# Mutating a minibinder against biotin carboxyl carrier protein

The target was the biotin carboxyl carrier protein of acetyl-CoA carboxylase from a Planctomycetota bacterium.

Target sequence: MGTGVEGLCQCAAQAGRFYRRPEPQAPTYVQEGDEVQAGRTIGLIEVMKTFTPIRYEPGNHLPNPARIVRFFVDDGGDVEEGQALVEVQPLEAERGT

Starting binder sequence: QNFSRSRLAYRRIDMKELSKPKRRFVKLIKKILRAARRSPELKRYVKKIIRLFDREVDENPDDIDKAKDLFLERNRREIKRLIRLYRKVLQ

Modelled complex:
């Protein structure tokens, strides 16, 4: 509820350091343009050297499945709880543009 | 973040690798971070504590339990102050 960003965004559930990949030299979990469903790992958050997966969690407000539009934070970026991480769109939105 | 941070992602701390009291401390810090949304003072202080912890791990990368024990021993006073600030926010 404290996103501060309108639209179809998943926000950080906790403060920490954000990563788009499991390791520095690994591919990102997902890329812009990818289709995702609930439960798909999209990143990691680090607090006190402890890494927790961030999964796509559409709840009642985001589309499922969805397409990744963009990430607002890149590897190593600090995030606050409620800060927008990723923008998504319904799979059909690209056709209505 | 092109410094040693990238290599530290390679050495992730799994919650299963920690003793039970140390896992509880990490969970407590996460709760405090959530409460800190409402308190800039608490936010500054919990972030200070996290930096002190991260430094201790960086200095002891091969023995995470040792690093956590040293952190707790060396920062007992700062942790007590963090807990006091947290309790004030919960009231």
């Amino acid at each position: 509820m404290g996103t501060g960003v309108e639209g179809l965004c998943q926000c950080a559930a906790q403060a920490g350091r954000f990563y788009r990949r499991p390791e520095p030299q690994a591919p990102t979990y997902v890329q812009e343009g990818d289709e995702v469903q609930a439960g798909r790992t999209i990143g990691l958050i680090e607090v006190m050297k402890t890494f927790t997966p961030i999964r796509y969690e559409p709840g009642n407000h985001l589309p499922n499945p969805a397409r990744i539009v963009r990430f607002f934070v890149d590897d190593g970026g600090d995030v606050e709880e409620g800060q927008a991480l990723v923008e998504v769109q319904p799979l059909e939105a690209e056709r209505g543009t | 973040q092109n410094f040693s941070r990238s290599r530290l992602a390679y050495r992730r701390i799994d919650m299963k690798e920690l003793s039970k009291p140390k896992r509880r401390f990490v969970k407590l810090i996460k709760k405090i971070l959530r409460a800190a949304r409402r308190s800039p003072e608490l936010k500054r202080y919990v972030k200070k504590i996290i930096r002190l912890f991260d430094r201790e791990v960086d200095e002891n990368p091969d023995d995470i339990d040792k690093a956590k024990d040293l952190f707790l021993e060396r920062n007992r006073r700062e942790i007590k102050r963090l807990i006091r600030l947290y309790r004030k926010v919960l009231q």

All structures and effects on binding described here were predicted by computer, and none was measured.

## Candidate 1: Pro12, Tyr30 and Glu47

With proline in place of the binder's Arg12, tyrosine in place of Lys30 and glutamate in place of Lys47, computed binding went down. Arg12, in the opening loop, had rested on target Phe51. Lys30, in helix 1, had touched target Val47 and hydrogen-bonded to target Thr52. Lys47, in helix 2, had formed a salt bridge with target Glu80, which glutamate might repel. No reliable complex emerged, so the damage could not be traced.

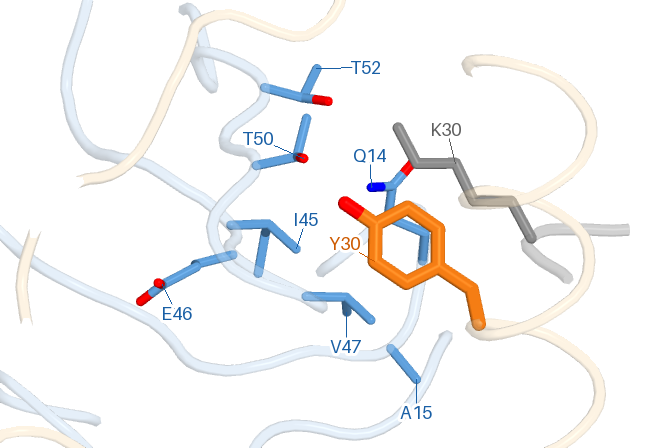
Tyrosine (orange) in place of binder Lys30 (gray), with target residues in blue, including Val47 and Thr52. In every panel, a dashed line is a polar contact in that particular model; some don't hold up in repeat predictions, and the text doesn't count them.

## Candidate 2: Leu29

Leucine in place of Ile29 sent computed binding sharply down. This helix 1 isoleucine had packed against target Met48. Leucine is similarly hydrophobic but branches farther from the backbone, so shape probably mattered here, although the new binding arrangement was too uncertain to confirm it.

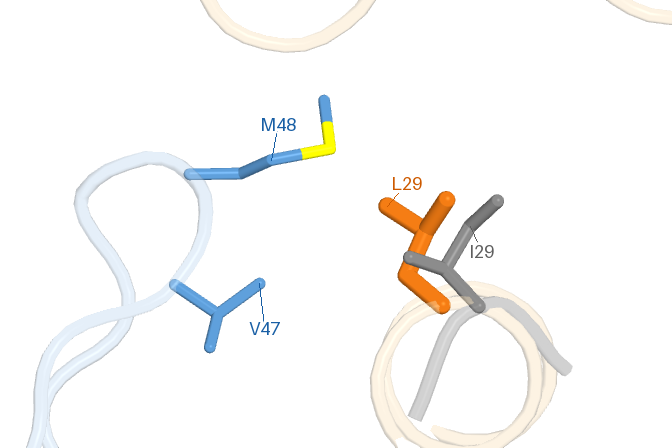
Leucine in place of Ile29, beside target Val47 and Met48.

## Candidate 3: Gln5, Gln30 and Glu58

Glutamine in place of both Arg5 and Lys30, with glutamate in place of Asp58, lowered computed binding. Loop residue Arg5 had sat near the similarly charged target Arg17, while Asp58 in helix 2 had paired with target Lys49. Any relief from repulsion may have been outweighed by disturbing that pair or Lys30's contacts, but the binder could not be placed with confidence.

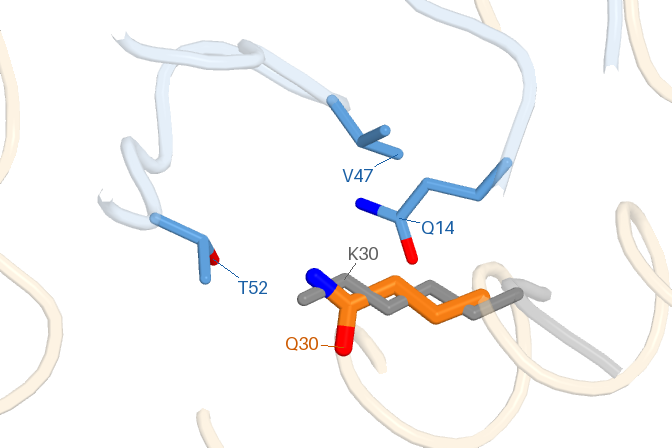
Glutamine in place of Lys30, with target Gln14, Val47 and Thr52.

## Candidate 4: Ser1 and Ser50

This candidate carried serine in place of both Gln1 and Ile50, and computed binding fell. Gln1 had no lasting contact, whereas Ile50 in helix 2 had lain against target Met48. A small polar serine would probably cover methionine poorly, though no dependable structure showed this.

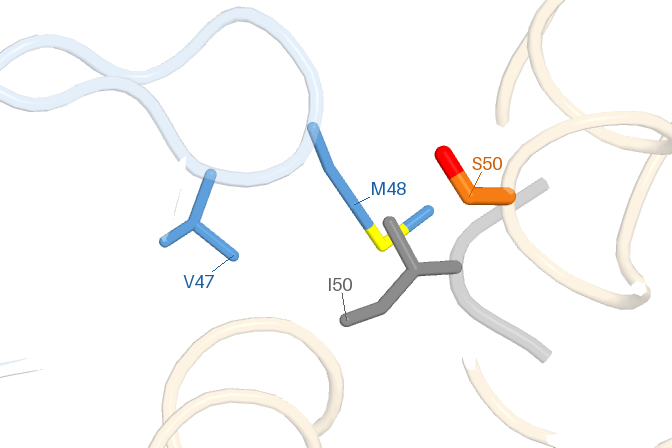
Serine in place of Ile50, near target Val47 and Met48.

## Candidate 5: Lys11

Lysine in place of Arg11 left computed binding essentially unchanged. The loop arginine had no steady partner, and lysine, with the same charge, only grazed target Lys49. Binder Ser6 gained a hydrogen bond to target Tyr19, while Lys30 lost its bond to target Thr52 and binder Phe53 left target Lys49. The starting sequence remained the best design so far.

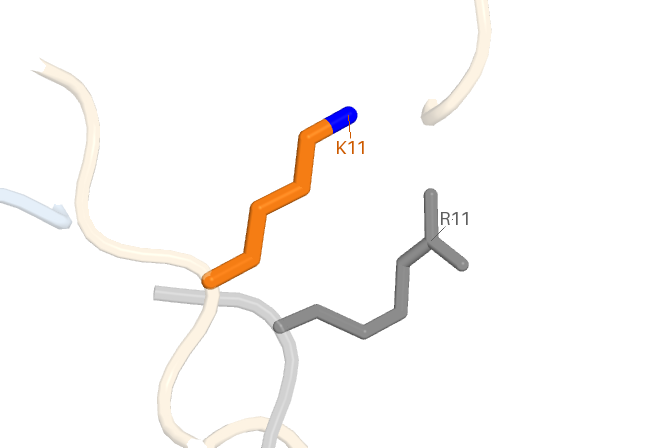
Lysine in place of Arg11, with no target residue near enough to draw.

## Candidate 6: Lys11, Phe72 and Leu83

When lysine in place of Arg11 came with phenylalanine in place of Leu72 and leucine in place of Ile83, computed binding went up. None of these positions held a steady target contact before or after. The binder shifted, and its Ala9 left target Pro24, which did not explain the gain. Since Lys11 alone had been neutral, the helix 3 mutations at 72 and 83 may have contributed indirectly. All three were carried forward.

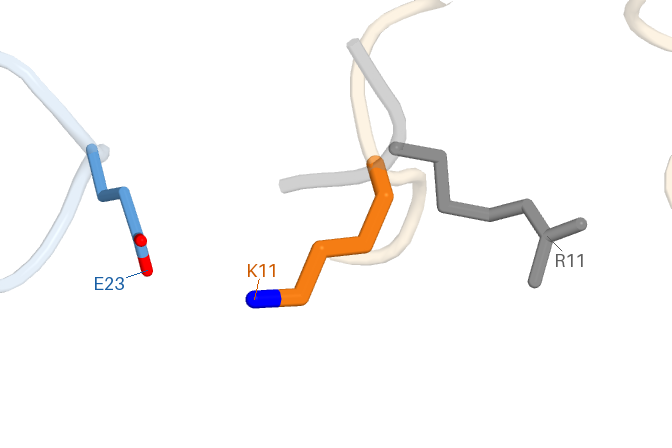
Lysine in place of Arg11, with target Glu23.

## Candidate 7: Asn12

Asparagine in place of Arg12 brought computed binding down. In the best design so far, Arg12 had lain on target Phe51 and hydrogen-bonded to the backbone of target Pro22. Asparagine did neither, probably for lack of reach. The binder also moved, breaking the backbone hydrogen bond between its Ile13 and target Lys49.

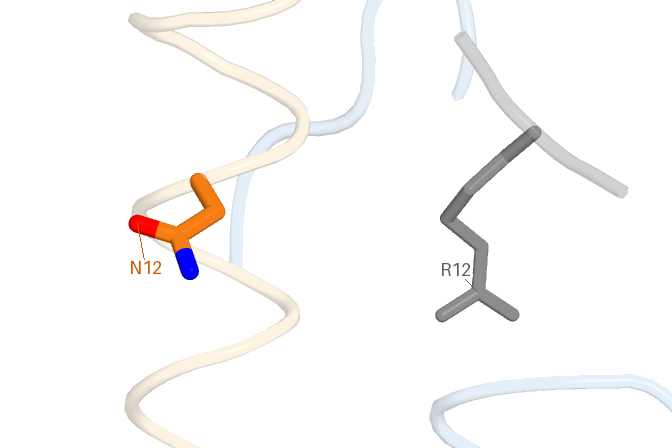
Asparagine in place of Arg12, with the old binder overlaid on the new pose and no target residue within drawing range.

## Candidate 8: Tyr34 and Leu53

With tyrosine in place of Arg34 and leucine in place of Phe53, computed binding dropped steeply. Arg34 in helix 1 had formed a salt bridge with target Glu81, and Phe53 in helix 2 had pressed against target Met48. Losing either the charge or the broad aromatic face could have been costly; the modelled complex was too doubtful to distinguish them.

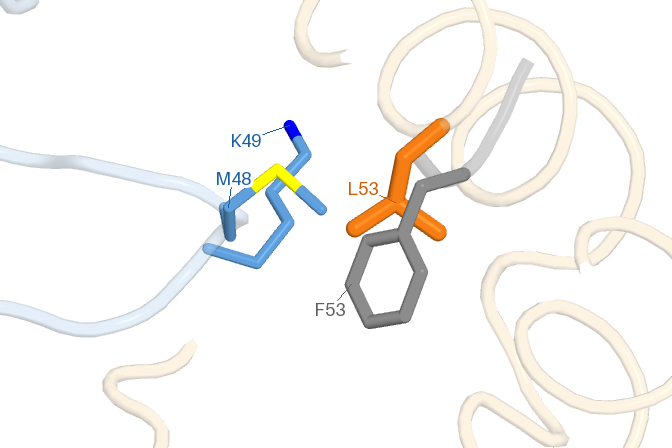
Leucine in place of Phe53, beside target Met48 and Lys49.

## Candidate 9: Gln30

Tried alone, glutamine in place of Lys30 took computed binding down. It preserved the packing against target Val47 but lost the hydrogen bond to target Thr52, and binder Lys47 lost its salt bridge with target Glu80. Packing alone apparently could not replace what lysine offered.

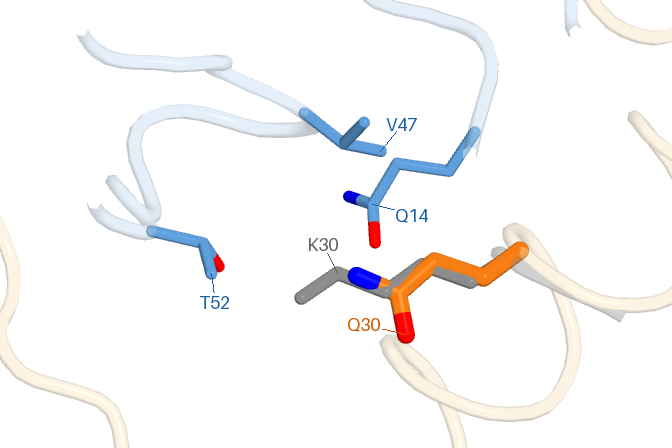
Glutamine in place of Lys30, near target Gln14, Val47 and Thr52.

## Candidate 10: Tyr18, Arg26 and Ser57

Tyrosine in place of Leu18, arginine in place of Val26 and serine in place of Val57 drove computed binding far down. Loop residue Leu18 had no steady contact, Val26 in helix 1 had brushed target Met48 and Thr50, and Val57 in helix 2 had packed against target Lys49. No trustworthy pose resulted, but crowding a charge beside the methionine and losing nonpolar cover for the lysine were both plausible costs.

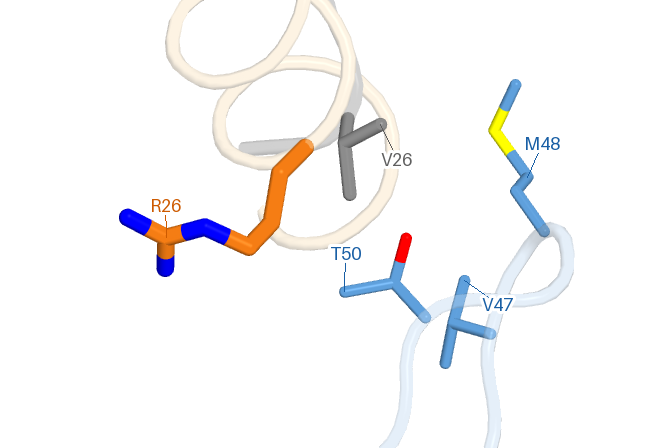
Arginine in place of Val26, overlaid on the earlier pose with target Val47, Met48 and Thr50.

## Candidate 11: Asn15 and Pro34

Asparagine in place of Met15 and proline in place of Arg34 produced a large fall in computed binding. Met15, in the loop, had rested on target Thr50, and Arg34 had paired with target Glu81. Proline cannot form that salt bridge and may also have distorted helix 1, though the binder's placement remained unresolved.

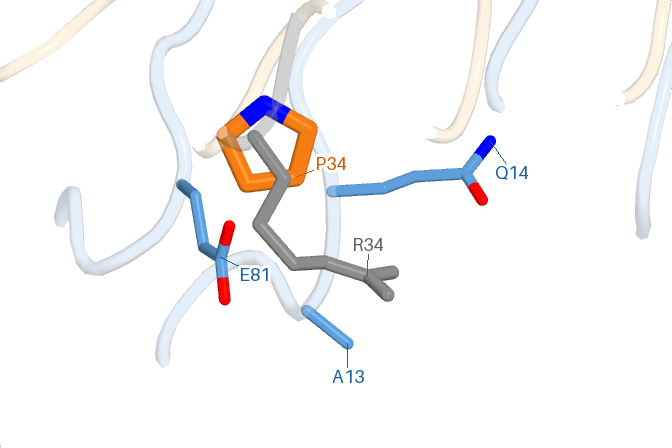
Proline in place of Arg34, overlaid on the earlier pose with target Ala13, Gln14 and Glu81.

## Candidate 12: Arg8, Glu12 and Arg30

This candidate had arginine in place of Leu8, glutamate in place of Arg12 and arginine in place of Lys30. Computed binding went down. Loop position 8 lost target Pro24, and position 12 lost target Pro22 and Phe51. Arg30 kept the hydrogen bond to target Thr52 but left target Val47. As with Asn12, the binder shifted and Ile13's backbone bond broke, suggesting that Arg12 helped hold the loop in position.

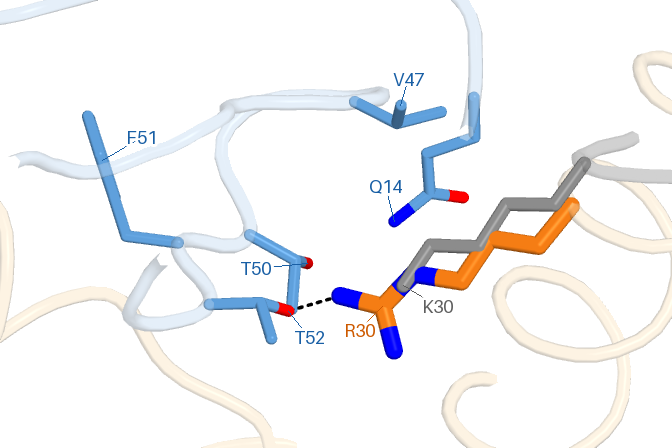
Arginine in place of Lys30, with target residues including Val47, Phe51 and Thr52.

## Candidate 13: Phe18 and Glu43

With phenylalanine in place of Leu18 and glutamate in place of Lys43, computed binding declined. Phe18 gained only a glancing contact with target Met48 and Thr50. Lys43 in helix 2 had just reached target Glu80, so glutamate brought negative charges together, a likely penalty. Binder Arg12 also came off target Phe51.

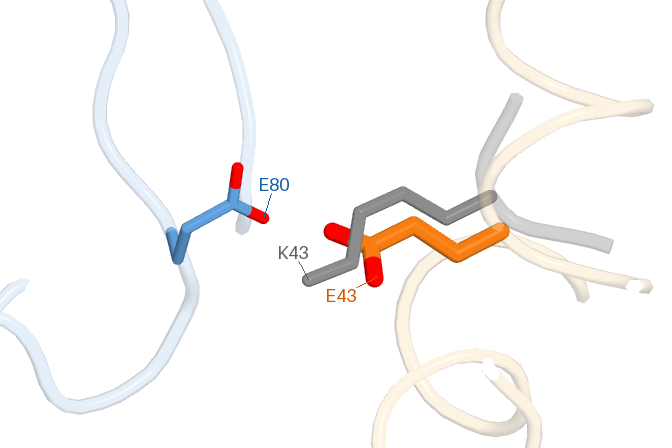
Glutamate in place of Lys43, near target Glu80.

## Candidate 14: His1 and Tyr68

Histidine in place of Gln1 and tyrosine in place of Lys68 raised computed binding. Position 1 still lacked a steady partner. Lys68 in helix 3 had lacked one too, but tyrosine packed against target Met48 and hydrogen-bonded to its backbone, making it the likelier contributor.

Binder Ile29 gained contact with target Val47, and binder Ile64 with target Lys49. In exchange, binder Ile50 left target Met48, and binder Asp54 and Asp58 released target Lys49. Both mutations joined the best design so far.

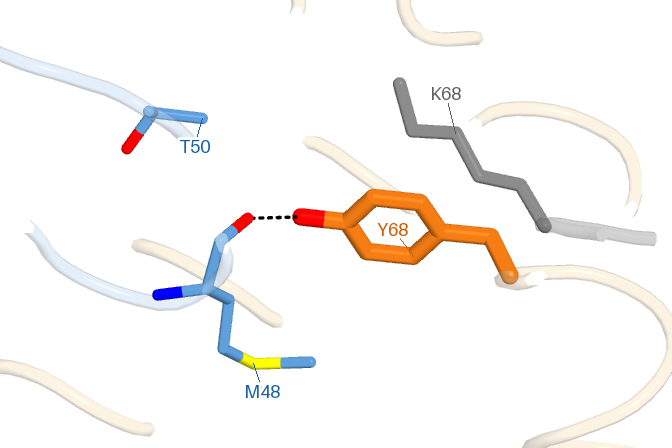
Tyrosine in place of Lys68, beside target Met48 and Thr50.

## Candidate 15: Arg9 and Phe10

Arginine in place of Ala9, together with phenylalanine in place of Tyr10, moved computed binding down. Tyr10 had nestled against target Tyr19 and the target loop from Arg21 to Pro24; phenylalanine lay on target Lys49 instead. Ala9's backbone had hydrogen-bonded to that lysine, which Arg9 only skimmed. Binder Leu8 gained target Tyr19, but binder Arg12 and Ile13 lost their hydrogen bonds. Either the added bulk or the missing hydroxyl may have rearranged the loop.

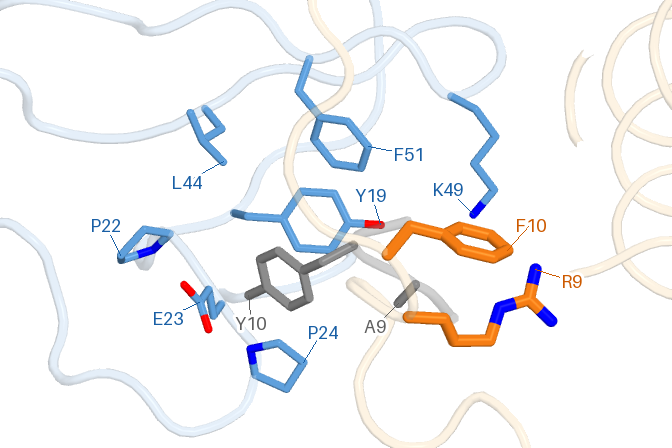
Phenylalanine in place of Tyr10 and arginine in place of Ala9, with target residues including Tyr19, Pro24 and Lys49.

## Candidate 16: Val25, Arg43 and Ala47

With valine in place of Phe25, arginine in place of Lys43 and alanine in place of Lys47, computed binding plunged. Arg43 retained the salt bridge that Lys43 by then made with target Glu80, and position 47 had no stable contact either way. Val25 in helix 1 still touched target Met48, while binder Ile64 left target Lys49. These modest changes hardly explained the fall, though valine may have covered the methionine less fully.

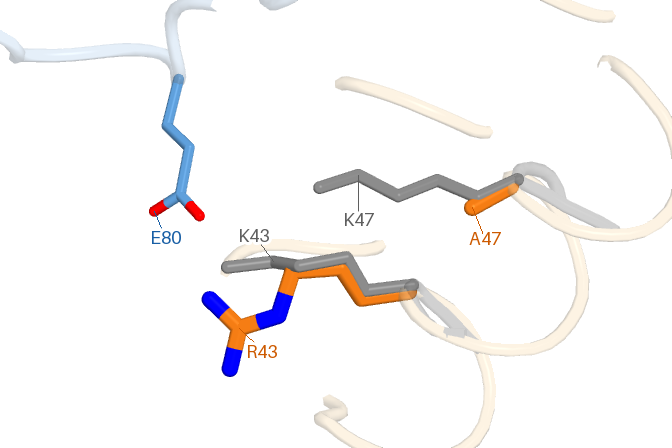
Arginine in place of Lys43 and alanine in place of Lys47, with target Glu80 and the old binder overlaid on the new pose.

## Candidate 17: Val56 and Phe68

Valine in place of Glu56 and phenylalanine in place of Tyr68 sent computed binding down. Position 56 in helix 2 had no steady partner in either form. Phe68 lost both the hydrogen bond and the packing with target Met48, suggesting that the hydroxyl had positioned the ring. Among other changes, binder Asp54 and Asp58 returned to target Lys49 as binder Phe53 and Ile64 left it.

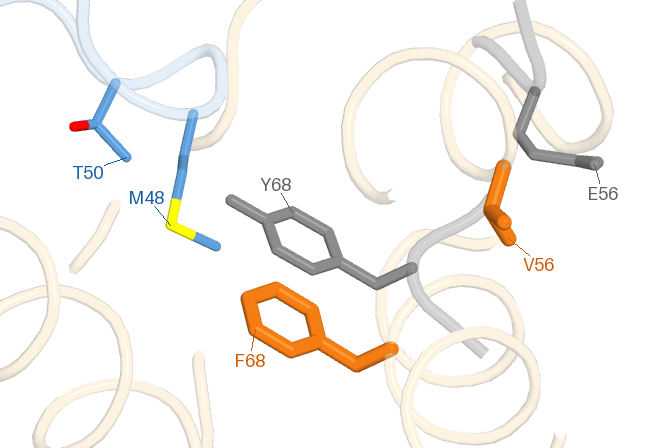
Phenylalanine in place of Tyr68 and valine in place of Glu56, with target Met48 and Thr50.

## Candidate 18: Arg79

With arginine in place of Ile79, computed binding went up, and the mutation was kept. Neither side chain at this helix 3 position steadily touched the target, so the contacts offered no explanation.

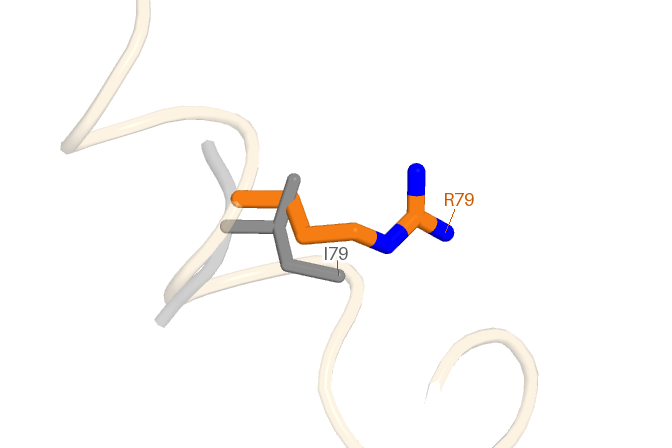
Arginine in place of Ile79, with no target residue close enough to show.

## Candidate 19: Asp2, Val29 and Trp53

Aspartate in place of Asn2, valine in place of Ile29 and tryptophan in place of Phe53 pushed computed binding far down. Loop position 2 remained unengaged. Val29 kept target Met48 but lost target Val47. Trp53 stayed on the methionine and hydrogen-bonded to its backbone, but left target Lys49. Binder Tyr68 and Ile64 lost their contacts, perhaps displaced by the larger ring, and new contacts from binder Ile13, Val26 and Lys30 did not compensate.

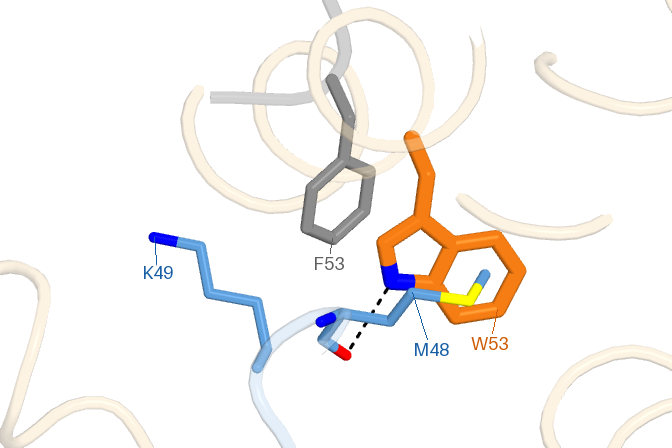
Tryptophan in place of Phe53, beside target Met48 and Lys49.

## What the predictions favored

Candidate 18 was the best overall, with a confidently modelled interface and computed binding far above the start. It carried His1, Lys11, Tyr68, Phe72, Arg79 and Leu83.

Final binder sequence: HNFSRSRLAYKRIDMKELSKPKRRFVKLIKKILRAARRSPELKRYVKKIIRLFDREVDENPDDIDKAYDLFFERNRRERKRLLRLYRKVLQ

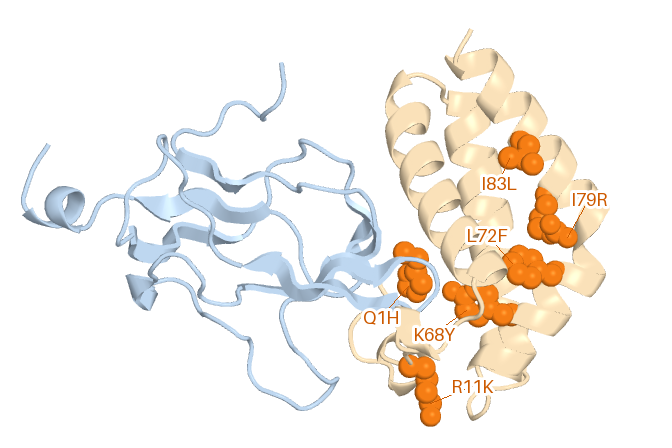
The final complex, with the target pale blue, the binder pale orange and side chains that differ from the start as orange spheres.

The predictions favored a closely fitted hydrophobic cradle around target Val47, Met48 and Lys49, built from binder Phe25, Ile29, Phe53, Val57, Ile64 and Tyr68. Shape appeared critical at Ile29, where even leucine was costly, and Tyr68 supplied both a ring and a hydrogen bond.

In the binder's opening loop, they favored Tyr10 against target Tyr19 and the adjoining loop, a long Arg12 reaching target Pro22, Glu23 and Phe51, and an Ile13 backbone paired with target Lys49. They also preferred lysine at position 30, and positive side chains at 34 and 43 facing target Glu81 and Glu80.

The changes to avoid, mostly inferred from combined mutations, were shrinking or crowding the cradle, shortening Arg12, putting proline in helix 1 and placing acids near target Glu80. Some predicted gains came from helix 3 positions without steady target contacts, so the predictions also rewarded looking beyond the interface.